The binder covers a patch of an outer membrane beta-barrel protein from Pseudoalteromonas, made mostly of strands with a few adjoining loop residues. Hydrophobic side chains share this surface with many aspartates and glutamates. The binder is an antibody Fv, a pair of heavy-chain and light-chain variable domains.

Target sequence: MIFLSGQYQTMGNSDDGVDVDLNWLSAGIGYRTAIGANTDFYGLATYENVELEASYRGSSASNDENGYSLSVGVRSMVSDNIELDGRVGNVDIADESETSFSVGARYYINNNVSLGANYTSLDELDLVSLTARYSF

Starting design: VH: EVQLVQSGAEVKKPGESLKISCKGSGYTFIASTIGWVRQMPGKGLEWMGIIVIGPGFIRYSPSFQGQVTISADKSITTAYLQWSSLKASDTAMYYCARQNILYGEYEEYWGQGTLVTVSS VL: DIVMTQTPLSSPVTLGQPASISCRSSQSLVDSDGDNLLSWLQQRPGQPPRLLIYKASNRASGVPDRFSGSGAGTDFTLKISRVEAEDVGVYYCMQYLELPLTFGGGTKVEIK

In silico complex, binder last:
Amino acid sequence: MIFLSGQYQTMGNSDDGVDVDLNWLSAGIGYRTAIGANTDFYGLATYENVELEASYRGSSASNDENGYSLSVGVRSMVSDNIELDGRVGNVDIADESETSFSVGARYYINNNVSLGANYTSLDELDLVSLTARYSF
Amino acid sequence: EVQLVQSGAEVKKPGESLKISCKGSGYTFIASTIGWVRQMPGKGLEWMGIIVIGPGFIRYSPSFQGQVTISADKSITTAYLQWSSLKASDTAMYYCARQNILYGEYEEYWGQGTLVTVSS
Amino acid sequence: DIVMTQTPLSSPVTLGQPASISCRSSQSLVDSDGDNLLSWLQQRPGQPPRLLIYKASNRASGVPDRFSGSGAGTDFTLKISRVEAEDVGVYYCMQYLELPLTFGGGTKVEIK
Repeated sequence: MIFLSGQYQTMGNSDDGVDVDLNWLSAGIGYRTAIGANTDFYGLATYENVELEASYRGSSASNDENGYSLSVGVRSMVSDNIELDGRVGNVDIADESETSFSVGARYYINNNVSLGANYTSLDELDLVSLTARYSF
Repeated sequence: EVQLVQSGAEVKKPGESLKISCKGSGYTFIASTIGWVRQMPGKGLEWMGIIVIGPGFIRYSPSFQGQVTISADKSITTAYLQWSSLKASDTAMYYCARQNILYGEYEEYWGQGTLVTVSS
Repeated sequence: DIVMTQTPLSSPVTLGQPASISCRSSQSLVDSDGDNLLSWLQQRPGQPPRLLIYKASNRASGVPDRFSGSGAGTDFTLKISRVEAEDVGVYYCMQYLELPLTFGGGTKVEIK
């Protein structure tokens, strides 16, 4: 079963009086297969775009880098509306490659629309993200 | 562990140019700020300016605006501090410092310092 | 610019006794999130500065429990509960609320 995936994450910091925002877009295609009554195994390939923006009192500058990610994961419905997910993958951005680990939970509003929250560990970077998914 | 390694000590004459470096490492370096700090012999710390590595966003202390140039090369995770014409009053220890807040933890790292001596 | 004033300039302390260092800013260091953007640095003789405390009261990783920071707004304090020989050096406060970043004048801690 083929599916589409999209994710947008953002974080900001004013650590030295300068505002720094990181914006991370992921979009891609996956394939999933059942391995149990309520459990899927999946593979996912995504395009990655990471933008950093720094600003101070009306002046700003930004830069972005592109890359890709390849990952595999397991997701399981633990109730009628709640899905748990675990994922491991590799992220290659600007010719730098790192292993990522992610865990998350998702609430299905209906059969097509869900909202989720994830924790991702990538090298020294820990991310919490909120996601929306449309299922065909 | 993230480390900052600065270039070696310099002995220069007034009027000469100089570029000193601060090399970092780690995946998160591109989201870091690198600040430059001067410490004159027997004196306190003075903030000179910062650069946000990824965007190349630079701000100087008013006391140092126009007197030094801050730059970076993100492909080798290195920041630079540069003078076009040194003065004897530029004799000092120069530190670079990297600051970022990783998820749930604030971290700050300092280079070992670069001693610059400017004398006839 | 935010002016940072440290007192005392020198703090000779008997080994094992407490030390207290004061830092005052010319304006509030509270950001929009309610955090006090004030750090404390230690510079041992012949070494680069080292972060001790951030956001006024949070100890940096690897900093011993005998160091504590307190205060808010414009008045801040660094305390060393029991001074050890390795604590000799100069201590600086620094504000990072706005540019230019500014340091206090430093306080020399030494064993008498």

All structures and binding changes described here are computational predictions, not experimental observations. Residues are numbered sequentially along each chain, not by an antibody scheme. Each design is made from and compared with the parent sequence, meaning the best one up to that point.

The first design changes T to F at heavy-chain position 28, in CDR-H1, where the threonine rests against target E124. Predicted affinity increases, and this becomes the parent sequence. The phenylalanine lies against target L125 instead. Nearby, heavy-chain I30 and P55 gain contacts with target E65 and E53, and target N63 trades a hydrogen bond with heavy-chain K74 for one with the backbone of heavy-chain G54. A large nonpolar ring probably covers the hydrophobic surface here better than a small polar side chain can.

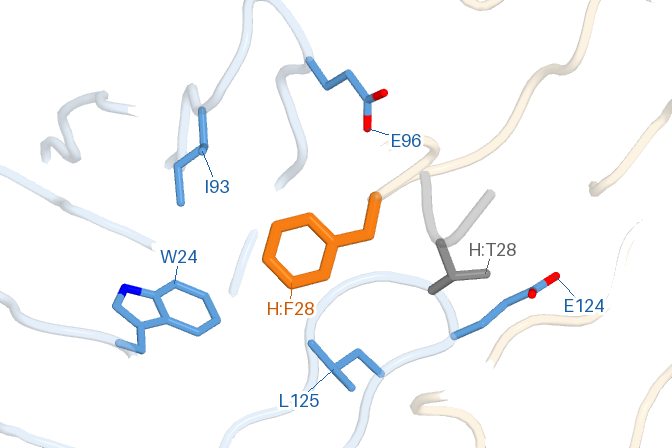
T to F at heavy-chain position 28, with the old side chain in gray, the new one in orange, and target W24, I93, E96, E124 and L125 in blue. In every panel, a dashed line is a polar contact in that particular model; the discussion ignores those that don't recur across predictions.

The neighboring phenylalanine makes a backbone hydrogen bond to target E96, and the next design changes it, F to P at heavy-chain position 29. Predicted affinity is lower, so the phenylalanine stays. Proline still touches target E96, but the hydrogen bond is gone. Proline has no amide hydrogen and restricts the backbone, either of which could account for the loss.

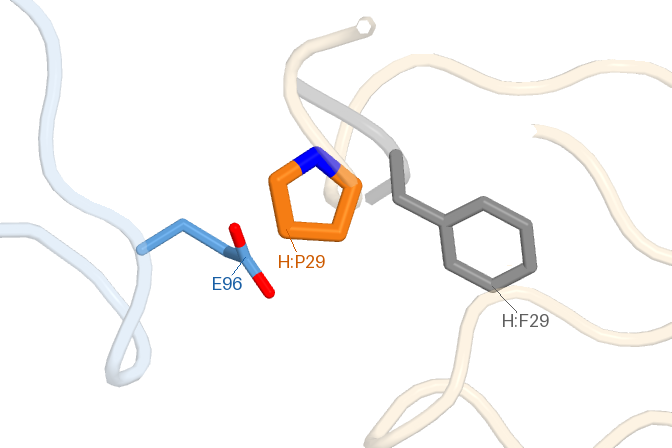
F to P at heavy-chain position 29, beside target E96.

In CDR-L3, L to I at light-chain position 99 alters a residue that sits against target Y56. Predicted affinity is about the same, and the parent sequence is retained. Isoleucine keeps that contact and shows a backbone hydrogen bond to the same tyrosine. The two side chains match in size and hydrophobicity, and seem to serve equally well.

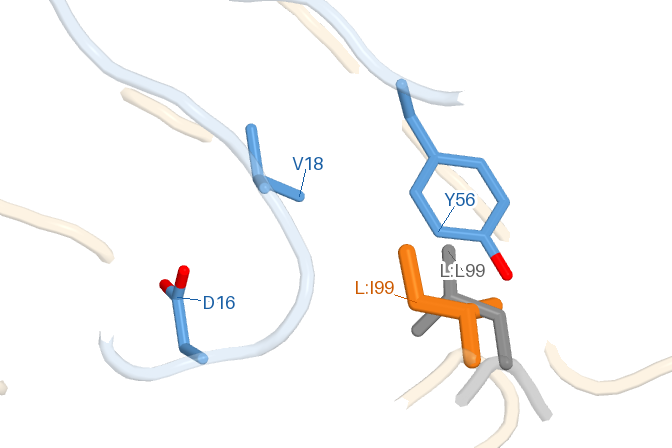
L to I at light-chain position 99, with target D16, V18 and Y56.

Back in CDR-H1, F to Y at heavy-chain position 28 adds a hydroxyl to the ring that contacts target L125. Predicted affinity decreases, and phenylalanine is kept. The tyrosine only grazes target D123 and E124, while heavy-chain I30 loses contact with target L52 and E65. An aromatic ring alone is apparently not enough. The hydroxyl may be costly to bury or hard to fit, displacing the ring and part of its loop.

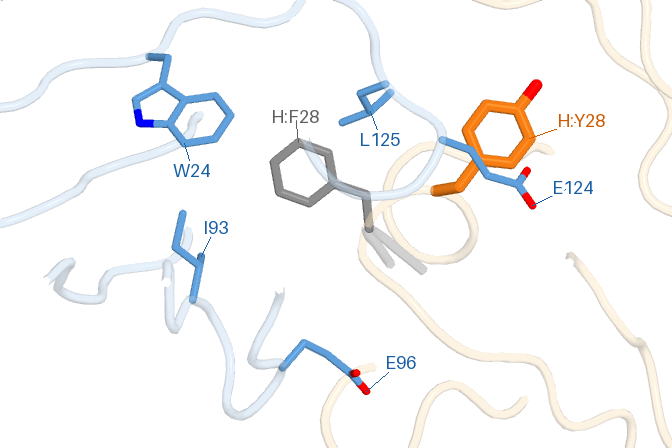
F to Y at heavy-chain position 28, among target W24, I93, E96, E124 and L125.

The mutation Q to R at heavy-chain position 99 replaces a CDR-H3 glutamine that has only marginal contact with target D16. Predicted affinity is higher, and the arginine joins the parent sequence. It lies against target D16 and forms a salt bridge with it, while heavy-chain I101 gains contacts with target N13 and L22. The likely reason is that a long, positively charged side chain can both reach this acidic loop and complement its charge.

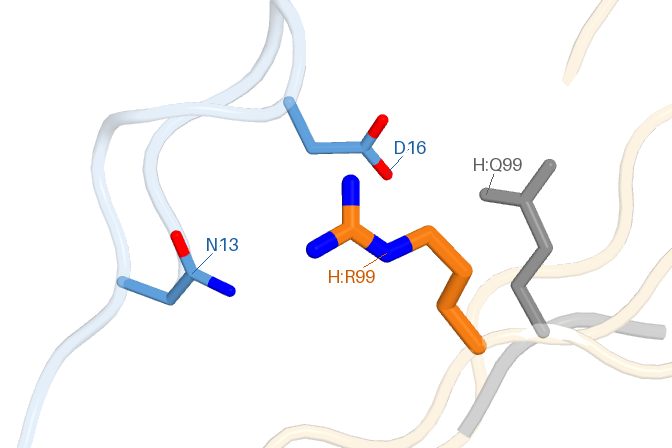
Q to R at heavy-chain position 99, with target N13 and D16.

Further along CDR-H3, G to K at heavy-chain position 104 adds a side chain where glycine has no consistent contact with the target. Predicted affinity is essentially unchanged, so the parent sequence keeps its glycine. The lysine does form a salt bridge with target D126, and heavy-chain R99 gains one with target D15. However, heavy-chain F28, I30 and V52 lose contact with target I93, A94 and V20, respectively. The gains and losses may cancel, or the new charge pairs may do little more than repay the cost of shedding water.

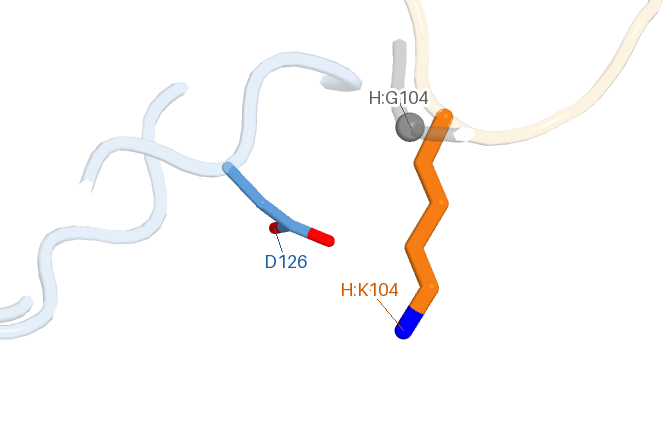
G to K at heavy-chain position 104, next to target D126.

The next design pairs F to N at heavy-chain position 28 with R to P at heavy-chain position 99. In the parent sequence, the phenylalanine now nestles among target W24, V50, I93 and L125, and the arginine forms its salt bridge with target D16. Predicted affinity decreases sharply, and neither mutation is kept. The complex cannot be modelled reliably, so the new contacts are unknown. Losing a hydrophobic anchor, losing a charge pair and constraining the CDR-H3 backbone are all plausible causes, but their shares cannot be separated.

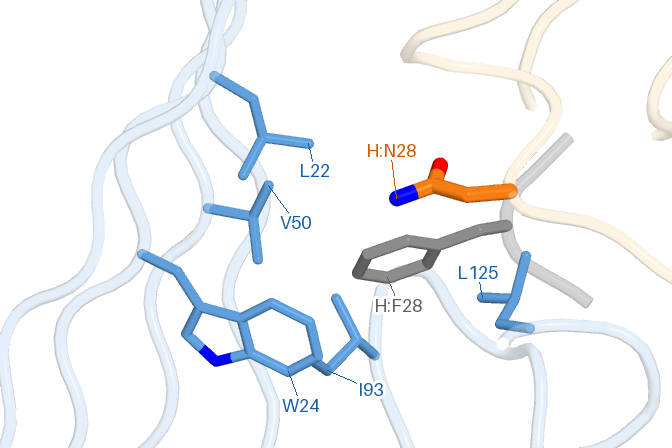
F to N at heavy-chain position 28, overlaid on the pose of the parent sequence, with target L22, W24, V50, I93 and L125.

With I to P at heavy-chain position 101, the residue replaced is a CDR-H3 isoleucine that spans target M11, G12, N13, V20, D21 and L22. Predicted affinity holds about level, and the parent sequence stands. Proline touches target V20 and makes a backbone hydrogen bond to target N13. That bond, perhaps with a stiffer loop, may make up for the smaller area of side-chain contact.

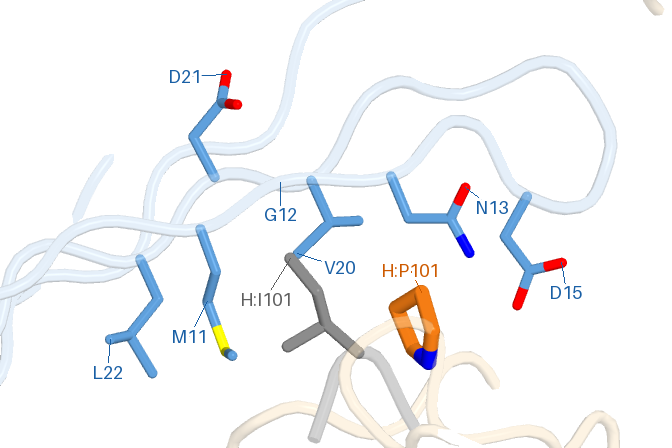
I to P at heavy-chain position 101, with target M11, G12, N13, D15, V20, D21 and L22.

In CDR-L3, L to F at light-chain position 97 enlarges a residue that just brushes target G17. There is no appreciable change in predicted affinity, and leucine remains. The phenylalanine finds no lasting partner on the target, which suggests that extra hydrophobic bulk has nothing to cover here.

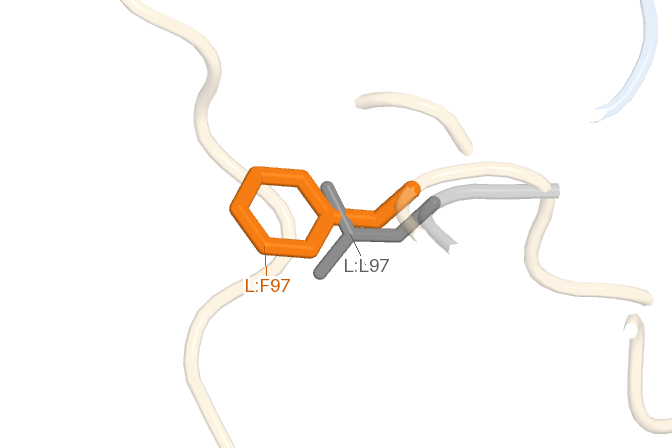
L to F at light-chain position 97, with no target residue close enough to be drawn.

Another design combines F to I at heavy-chain position 57, in CDR-H2, with D to E at light-chain position 31, in CDR-L1. The phenylalanine lies across target V18, A54, S55, Y56, S59, S60 and A61, while the aspartate sits near the like charge of target D15. Predicted affinity is far lower, and both mutations are dropped. No dependable binding geometry emerges. Isoleucine probably cannot cover the broad patch that the flat ring does, and glutamate preserves the unfavorable negative charge, but neither mutation is tested alone.

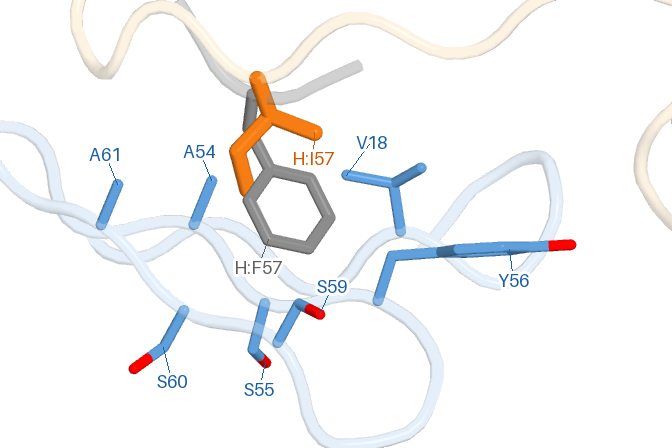
F to I at heavy-chain position 57, with target V18, A54, S55, Y56, S59, S60 and A61.

Next, Y to L at heavy-chain position 27 comes with G to N at heavy-chain position 54. The CDR-H1 tyrosine hydrogen bonds to the backbone of target V91, I93 and E96, and lies against target E96, S97, E98, L122 and D123. The CDR-H2 glycine makes a backbone hydrogen bond to target N63. With this pair, predicted affinity decreases, leaving the parent sequence as it is. Leucine preserves most of the packing but cannot supply the tyrosine's side-chain hydrogen bonds. Asparagine touches target L52 and hydrogen bonds to target N63 and E65. The lost bonds may outweigh the new ones, or CDR-H2 may need the flexibility of glycine.

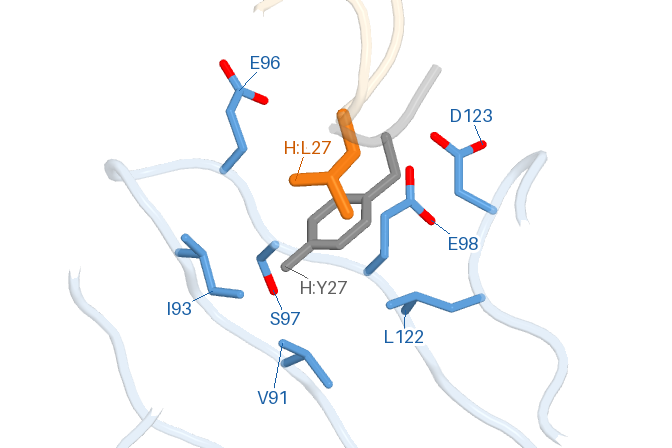
Y to L at heavy-chain position 27, with target V91, I93, E96, S97, E98, L122 and D123.

The mutation Y to H at heavy-chain position 103 affects a CDR-H3 tyrosine that leans on target E124 and L125. Predicted affinity stays much the same, and the mutation is not carried forward. Histidine keeps the contact with target L125, so a smaller ring seems sufficient here.

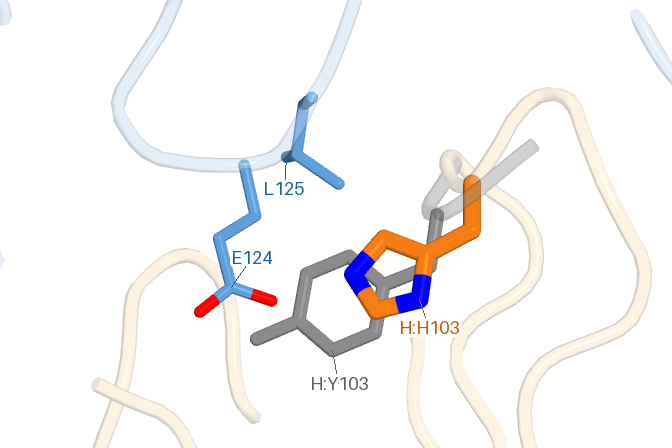
Y to H at heavy-chain position 103, beside target E124 and L125.

In CDR-H1, A to F at heavy-chain position 31 replaces an alanine that touches target L52. This time predicted affinity increases, and the design becomes the parent sequence. The new ring reaches target L22, W24, V50, L52 and L125. Meanwhile, heavy-chain F28 leaves target W24 and I93 and settles against target E96, S97 and E98. The gain probably comes from covering a hydrophobic patch, spread over several strands, that alanine is too small to fill.

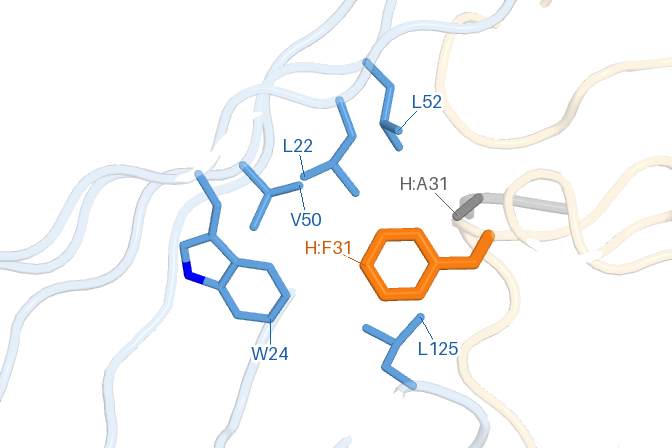
A to F at heavy-chain position 31, among target L22, W24, V50, L52 and L125.

Two earlier mutations are then combined, I to P at heavy-chain position 101 and G to K at heavy-chain position 104. In the current parent sequence, the isoleucine touches target V20 and makes a backbone hydrogen bond to target N13, while the glycine has no stable contact. Predicted affinity is higher, and both are carried forward. Proline keeps the isoleucine's interactions and adds contact with target D15, lysine forms a salt bridge with target D126, and heavy-chain L102 gains contact with target V20. A stiffer loop may help hold the lysine by its partner. However, each mutation was neutral alone in a parent sequence lacking heavy-chain F31, so the gain could reflect either their cooperation or the changed background.

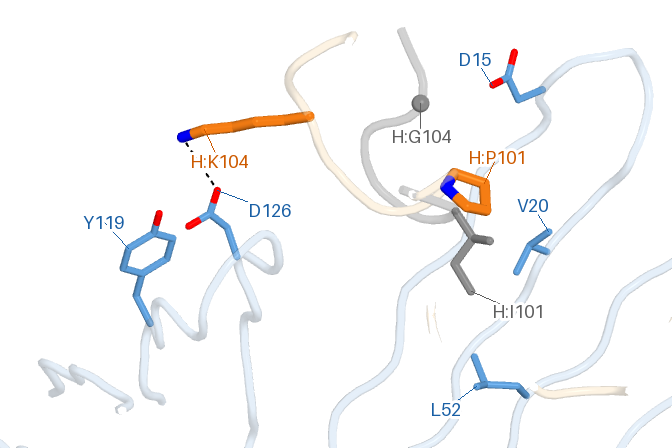
I to P at heavy-chain position 101 and G to K at heavy-chain position 104, with target D15, V20, L52, Y119 and D126.

In CDR-L3, L to D at light-chain position 99 replaces a leucine that now contacts target V18 and Y56, with a backbone hydrogen bond to the latter. The resulting predicted affinity is lower, so leucine is retained. Aspartate still touches target Y56 but loses the hydrogen bond and the contact with target V18. The salt bridge from heavy-chain R99 to target D15 also disappears. Since isoleucine is tolerated, this position probably needs a nonpolar side chain, and a negative charge is likely a poor neighbor for the target's acidic loop.

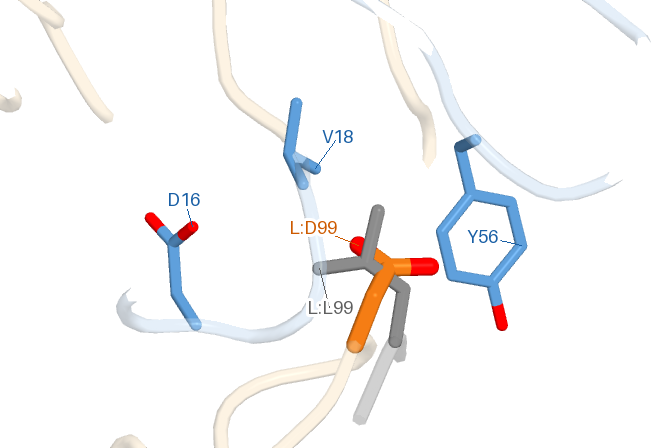
L to D at light-chain position 99, with target D16, V18 and Y56.

The best design overall differs from the start by five heavy-chain mutations: T to F at position 28, A to F at position 31, Q to R at position 99, I to P at position 101 and G to K at position 104. Its predicted affinity is far higher than that of the starting design, and its interface is modelled with confidence.

Final design: VH: EVQLVQSGAEVKKPGESLKISCKGSGYFFIFSTIGWVRQMPGKGLEWMGIIVIGPGFIRYSPSFQGQVTISADKSITTAYLQWSSLKASDTAMYYCARRNPLYKEYEEYWGQGTLVTVSS VL: DIVMTQTPLSSPVTLGQPASISCRSSQSLVDSDGDNLLSWLQQRPGQPPRLLIYKASNRASGVPDRFSGSGAGTDFTLKISRVEAEDVGVYYCMQYLELPLTFGGGTKVEIK

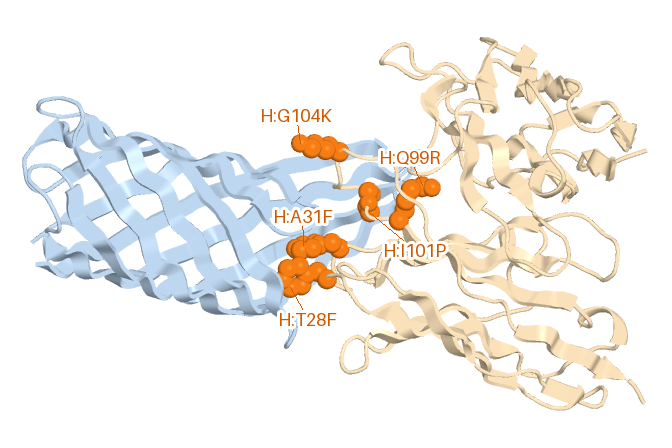
The whole final complex, with the target in pale blue, the binder in pale orange and the side chains that differ from the start as orange spheres.

Against this target, the predictions favor aromatic rings over the strands and positive charges beside the aspartates. Phenylalanine suits heavy-chain position 31, where it covers target L22, V50, L52 and L125, and heavy-chain position 28, where it ends up against target E96, S97, E98 and L122. In CDR-H3, heavy-chain R99 pairs with target D15 and D16. Heavy-chain K104 pairs with target D126, though a predicted gain appears only alongside heavy-chain P101 and F31. Light-chain position 99 is best left as leucine or isoleucine, next to target V18 and Y56. Heavy-chain Y27 and F57 also look worth preserving, although the evidence for each comes from a double mutation.

The predictions disfavor tyrosine at heavy-chain position 28, proline at heavy-chain position 29, where the backbone bonds to target E96, and aspartate at light-chain position 99. They weigh heavily against giving up heavy-chain F28 and R99 together. Heavy-chain position 103 and light-chain position 97 tolerate the substitutions tried without benefiting, and added hydrophobic bulk is expected to help most where the target offers a nonpolar patch within reach.